A tryptophan sits at the very end of today's target chain, on a strand, in a site that also offers tyrosines, arginines and a short helix. The target is a bacterial protein annotated as a twin-arginine translocation pathway signal, and our binder is a 73-residue miniprotein. Every structure and binding verdict you'll hear is computed, and none is measured.

Here is the target: MNQRRSFLKSSVVLASAIGMPALAKAAQTGPVERSVRLYNTHTGESLRSVFWAEGQFIPDALKDINKLLRDHRNNKIAEMDPKLIVLLNDVSEKFGDNQVLHIISGYRSPESNAKLAAASGGVAKHSMHMDGKAIDIRLPGKNLAQLHKAAMAMKAGGVGYYPDSQFVHMDTGRVRYW

And here is the starting binder, our first parent sequence: MKFKARFEDDDEAENPEDYFEALEEYFMDEADALFDELEEAEESGSPEAEEIRRELKELRADYDRQYAELAAQ

The binder's first helix runs from target L116, past Y162 and that tryptophan, W178, to R174. Its second helix meets the target around D164. Mutations always refer to the binder.

## Mutant 1

We begin with E25L and E43A. E25 salt-bridges target R108 and hydrogen-bonds to S127, close to the like-charged D136; E43 has no steady contact. With these mutations, predicted affinity stays about where it was. L25 packs against target L116 and A117, perhaps trading polar contacts for hydrophobic ones of similar worth. We keep the parent.

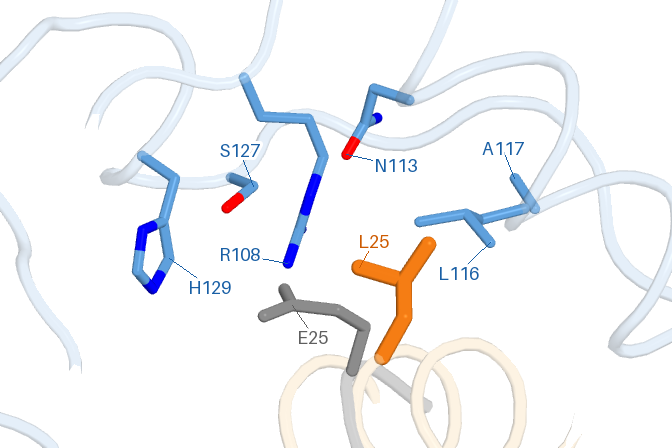
E25L near target R108, L116 and A117, with the old side chain gray, the new one orange and target residues blue. Throughout, dashed lines are the polar contacts of just the one model drawn; the discussion ignores those that don't recur across predictions.

## Mutant 2

Next come D9E, M28S, F35P and Y67D. D9 has no steady partner, M28 rests on target H169 and W178, F35 on R176 through W178, and Y67 on D164. Here's the takeaway: predicted binding deteriorates sharply. No reliable pose emerges. Proline may disrupt the helix, and three large contact residues vanish together.

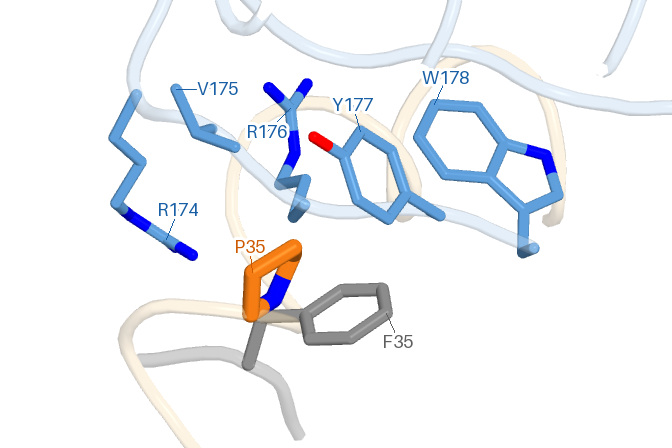
F35P laid onto the parent's pose, near target R176, Y177 and W178.

## Mutant 3

Now take A22L, E25A, F27W and F35Y. A22 touches target L116, E25 pairs with R108, and both phenylalanines touch W178, with F27 also on Y162. In this model, the binder appears much worse at binding. The pose shifts: A25 only grazes the target, W27 loses Y162, and Y35 loses W178. Binder E21 and E24 end up near target D136, where repulsion may add to the cost.

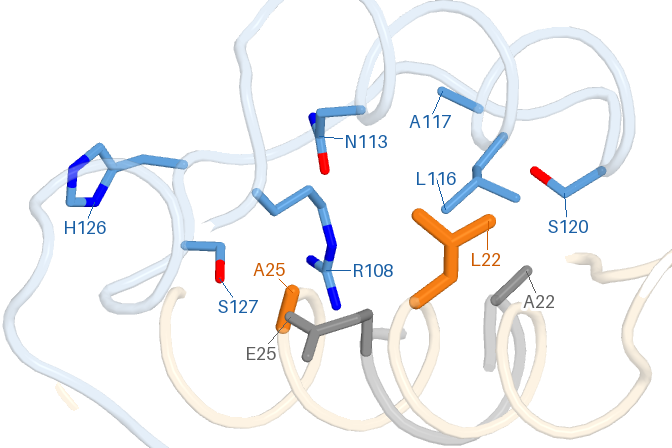
E25A and A22L near target R108, L116 and S127.

## Mutant 4

This one combines F7V, Y19F, M28H and Y63G. F7 has no steady contact, Y19 lies on target A119, M28 on H169 and W178, and Y63 on Y162. The mutant should bind far less avidly than the parent. The model cannot place it confidently. Glycine removes an aromatic contact and may loosen the second helix, though any of the four could contribute.

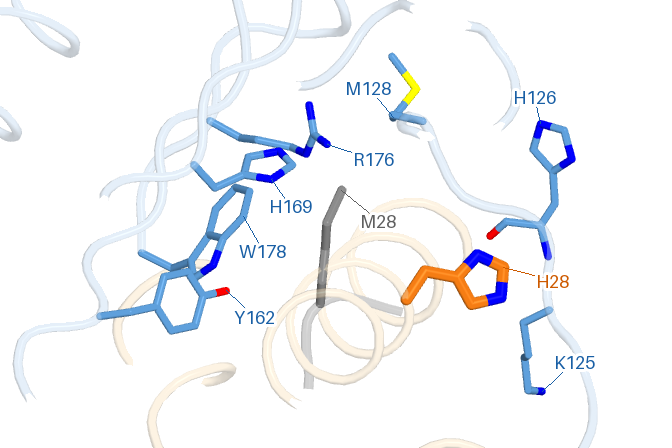
M28H near target Y162, H169 and W178.

## Mutant 5

Consider A22Y, E25R, E39R and Y63W. A22 and Y63 touch target L116 and Y162, while E25 and E39 pair with R108 and R174. The way I read the prediction, this is a large loss for binding. There is no trustworthy pose, plausibly because arginines now face arginines and bulkier rings need room.

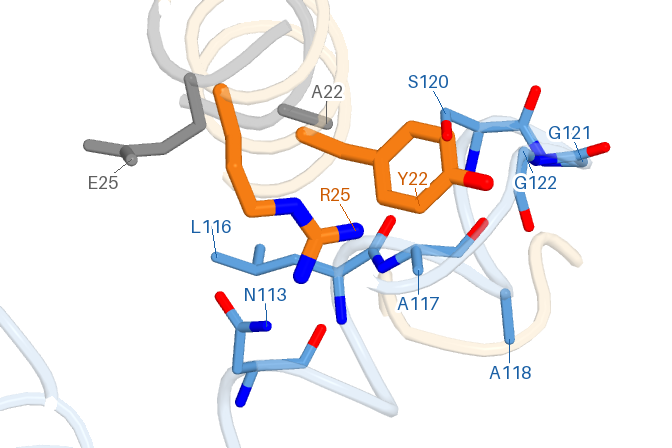
E25R and A22Y laid onto the parent's pose, near target L116, A117 and S120.

## Mutant 6

Here we have R6Y, E17V, E25Q and R60L. R6 and E17 brush target G121 and H42, E25 pairs with R108, and R60 hydrogen-bonds to the Y161 backbone. Applied to this binder, the set is predicted to be neutral. Yet the pose is different, with Y6 on target Y177, Q25 on S127 and W178, and L60 on G121. That tells us little about the original interface, and the parent stays.

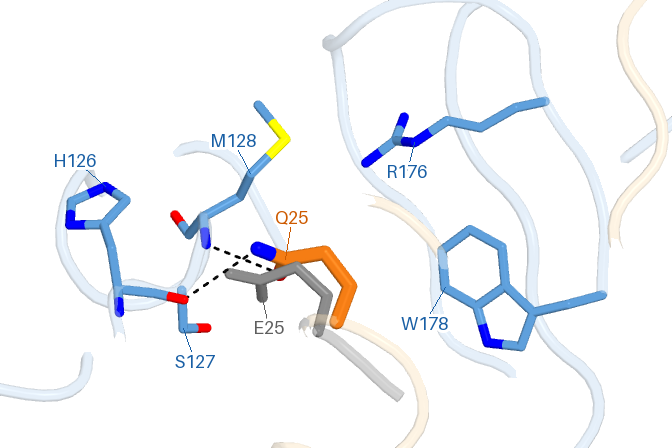
E25Q near target H126, S127 and W178, with the old binder laid onto the new pose.

## Mutant 7

Now we try M1L, R6N, E25L and D29N. M1 has no steady partner, R6 grazes target G121, E25 pairs with R108, and D29 rests on K125. With these, affinity will probably increase, and we have a new parent. L25 packs on target L116 and A117, N29 stays on K125, and N6 forms a backbone hydrogen bond with A119. E25L also appeared in the neutral first mutant, so I can't credit it alone.

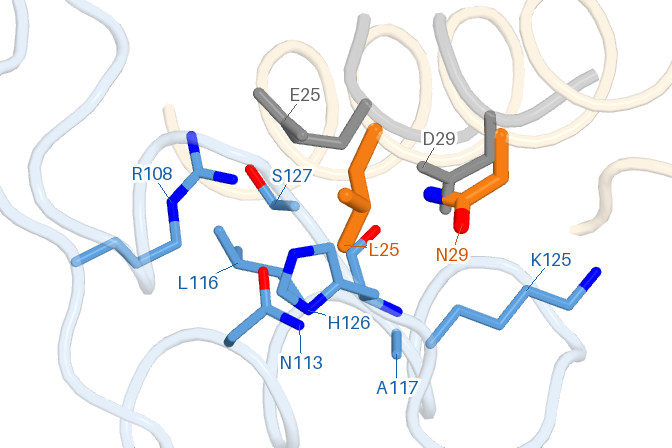
E25L and D29N near target L116, A117 and K125.

## Mutant 8

The mutations are M28E and Y67H. M28 now packs only on target W178; Y67 lies against D164 and hydrogen-bonds to its backbone. The takeaway is that predicted binding improves, so both carry forward. E28 packs on target W178 and Y162 and hydrogen-bonds to the tyrosine, while H67 bonds to S165. Glutamate may suit this spot because its stem can lie against rings while its tip accepts a hydrogen bond.

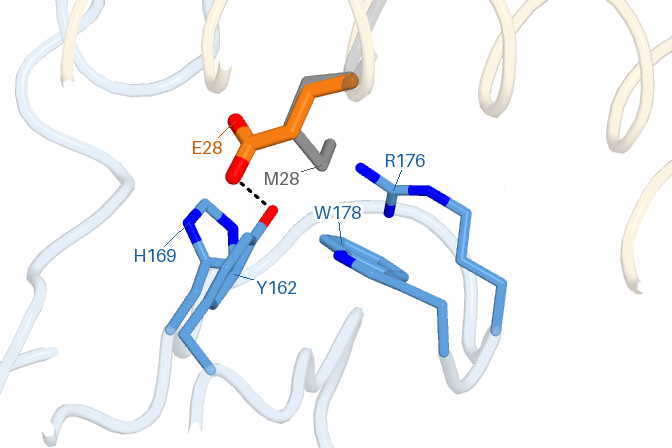
M28E near target Y162 and W178.

## Mutant 9

Next are F3V, F7E, D32V and R60M. F3 touches target S120, F7 has no steady contact, D32 salt-bridges R176, and R60 bonds to the Y161 backbone. In this model, they leave the binder far poorer at binding. No dependable pose appears. Neither valine nor methionine can supply the old polar link, which may be part of the reason.

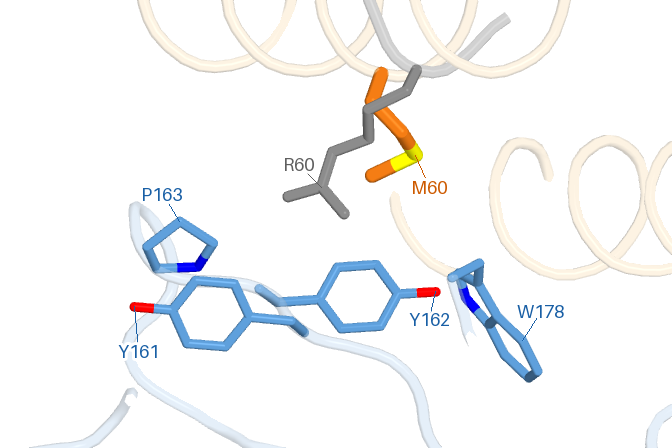
R60M near target Y161 and Y162.

## Mutant 10

Take F3E, E28D, F35Y and D64I. F3 touches target S120, E28 engages Y162 and W178, F35 lies on R176 and W178, and D64 sits near the like-charged D164. This mutant should bind much less avidly than its parent. E3 loses contact and I64 hardly reaches D164. D28 hydrogen-bonds to both target rings and Y35 to the Y177 backbone, but both stop packing, which the new bonds may not repay.

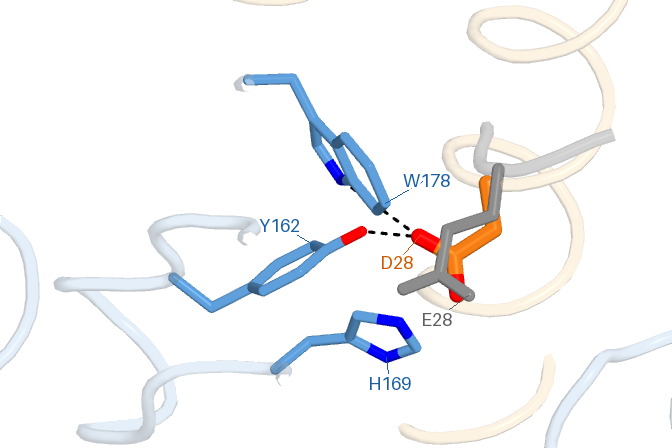
E28D near target Y162 and W178.

## Mutant 11

Now come A13L, E24T, Y26A and R65V. A13 and R65 have no steady contacts, E24 touches target Y162, F167 and S165, and Y26 skims S120. As I see the prediction, this is a gain, and it becomes the parent. L13 packs on target L116 and A119, T24 keeps Y162, and V65 stays unengaged. Binder A26 and L25 both reach target K125, so a snugger fit around the short helix may be responsible.

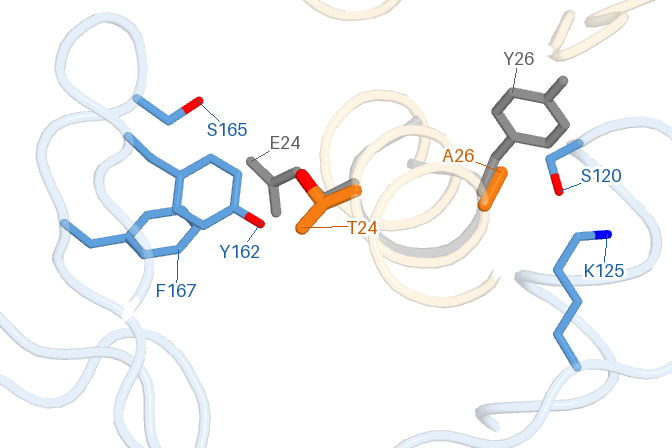
E24T and Y26A near target K125, Y162 and F167.

## Mutant 12

Here we make D11S and D32N. D11 has no steady partner, and D32 salt-bridges target R176. The pair is predicted to be neutral for binding, so we keep the parent. S11 remains free and N32 hydrogen-bonds to R176, suggesting that a polar partner suffices there.

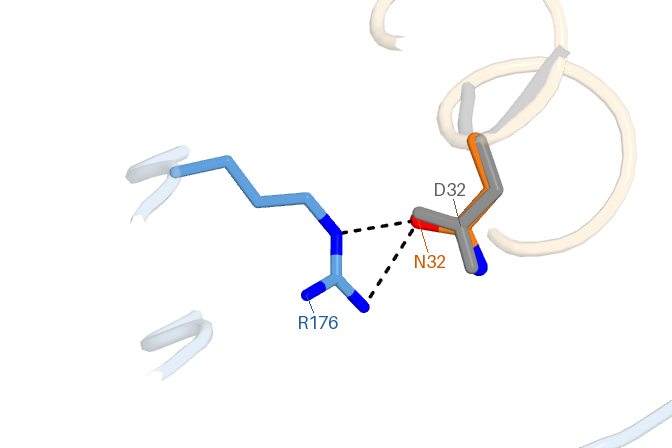
D32N beside target R176.

## Mutant 13

Consider N6R, L25E, E28D and N29D. N6 bonds to the target's S120 backbone, L25 packs on N113, L116, A117 and K125, E28 on Y162 and W178, and N29 engages K125 and H126. With these changes, affinity will probably fall steeply. E25 regains target R108, but R6 loses contact, D29 loses H126, and D28 keeps only its bond to Y162. Binder F7 and A26 also let go, so lost packing seems the likely cost.

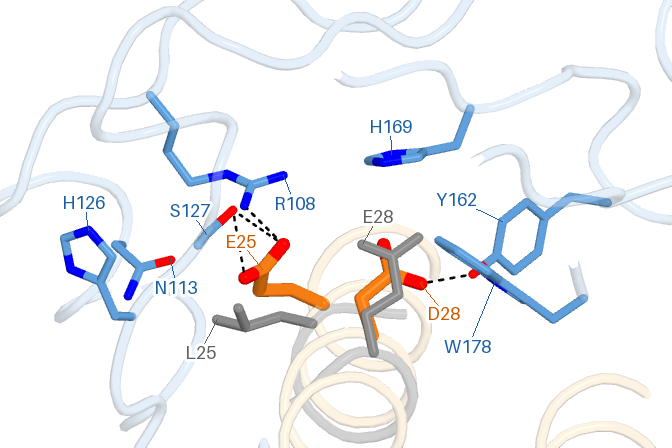
L25E and E28D near target R108, Y162 and W178.

## Mutant 14

This pair is F7L and D11S. F7 now rests on target A119 and S120, while D11 has no steady contact. Our takeaway: predicted binding holds steady, and the parent stands. L7 keeps S120 and S11 picks up A119, so this loop appears able to cover the patch in several ways.

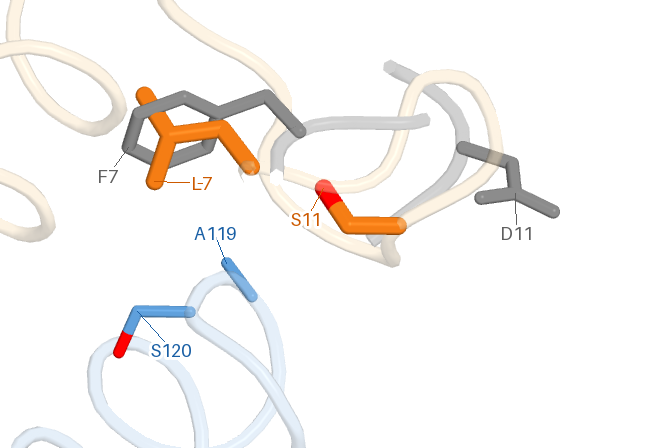
F7L and D11S near target A119 and S120.

## Mutant 15

Next we combine A5H, N6K, E21K and E28R. A5 grazes target S120, N6 bonds to its backbone, E21 salt-bridges R73 and R108, and E28 engages Y162 and W178. In this model, the binder appears far worse off. The pose is left uncertain. I suspect the charge reversals, particularly a lysine facing two arginines.

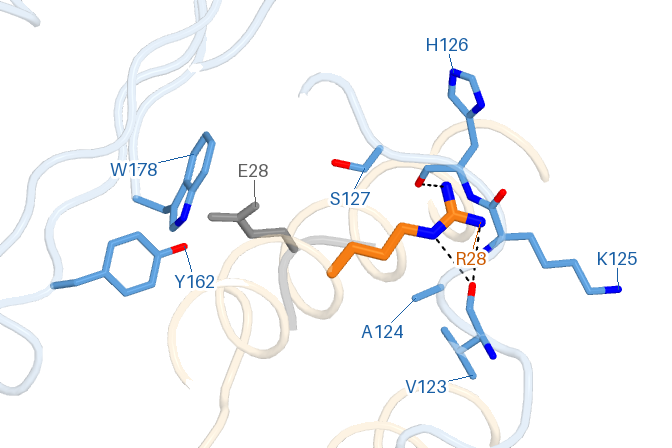
E28R near target K125, Y162 and W178.

## Mutant 16

Now take N6R, A26Y, N29S and H67Y. N6 bonds to target S120, A26 and N29 touch K125, N29 also bonds to H126, and H67 meets D164 and S165. The mutant should bind about as well as the parent, which we keep. R6 and Y67 bond to the target backbone at A118 and D164, while Y26 and S29 make only glancing contact. The new bonds may offset the losses, and none of the four replaced residues looks indispensable.

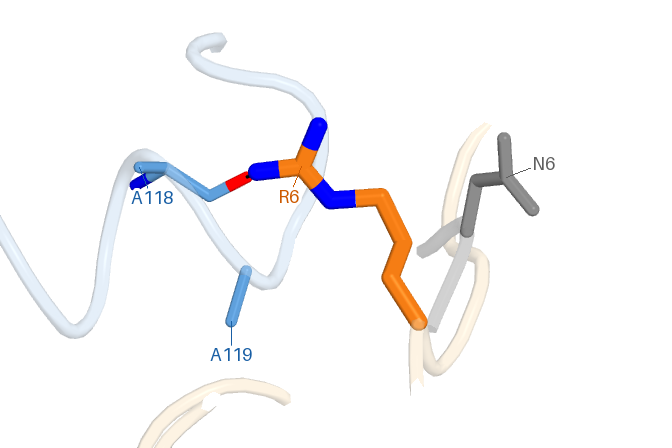
N6R near target A118 and A119, with the old binder laid onto the new pose.

## What the target wants

The best design is mutant 11, which also inherits the mutations of mutants 7 and 8. It is predicted to bind far better than the starting binder, with a confidently modelled interface.

Its sequence is: LKFKANFEDDDELENPEDYFEALTLAFENEADALFDELEEAEESGSPEAEEIRRELKELRADYDVQHAELAAQ

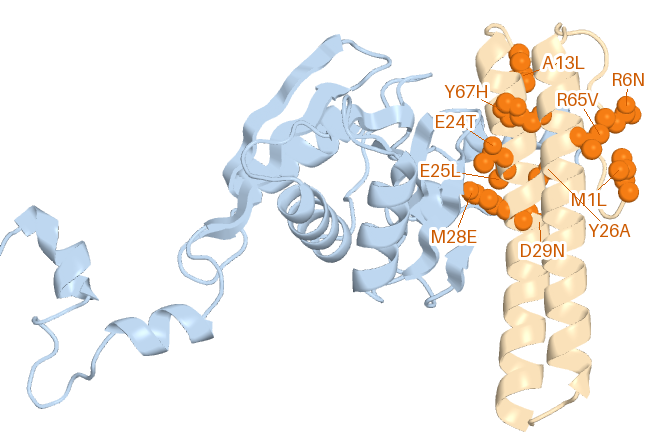
The final complex, with the target pale blue, the binder pale orange and side chains that differ from the start as orange spheres.

The predictions favor hydrophobic cover for the target's short helix: leucines at binder positions 13 and 25, beside a small A22. Around target Y162 and W178, they favor aromatic F27, F35 and Y63, with a glutamate at 28 long enough to pack as well as hydrogen-bond.

They also favor acids facing the target's arginines: D18 and E21 for R73, E21 for R108, and D36 and E39 for R174. Position 32 accepts aspartate or asparagine against R176, and positions 6, 7, 11, 26, 29 and 67 tolerate some variety.

What should you avoid? The models argue against positive charges opposite those arginines, proline or glycine at helical contacts, a shorter side chain at 28, and tyrosine at 35. Those mutations always came in groups, so treat each warning as an inference.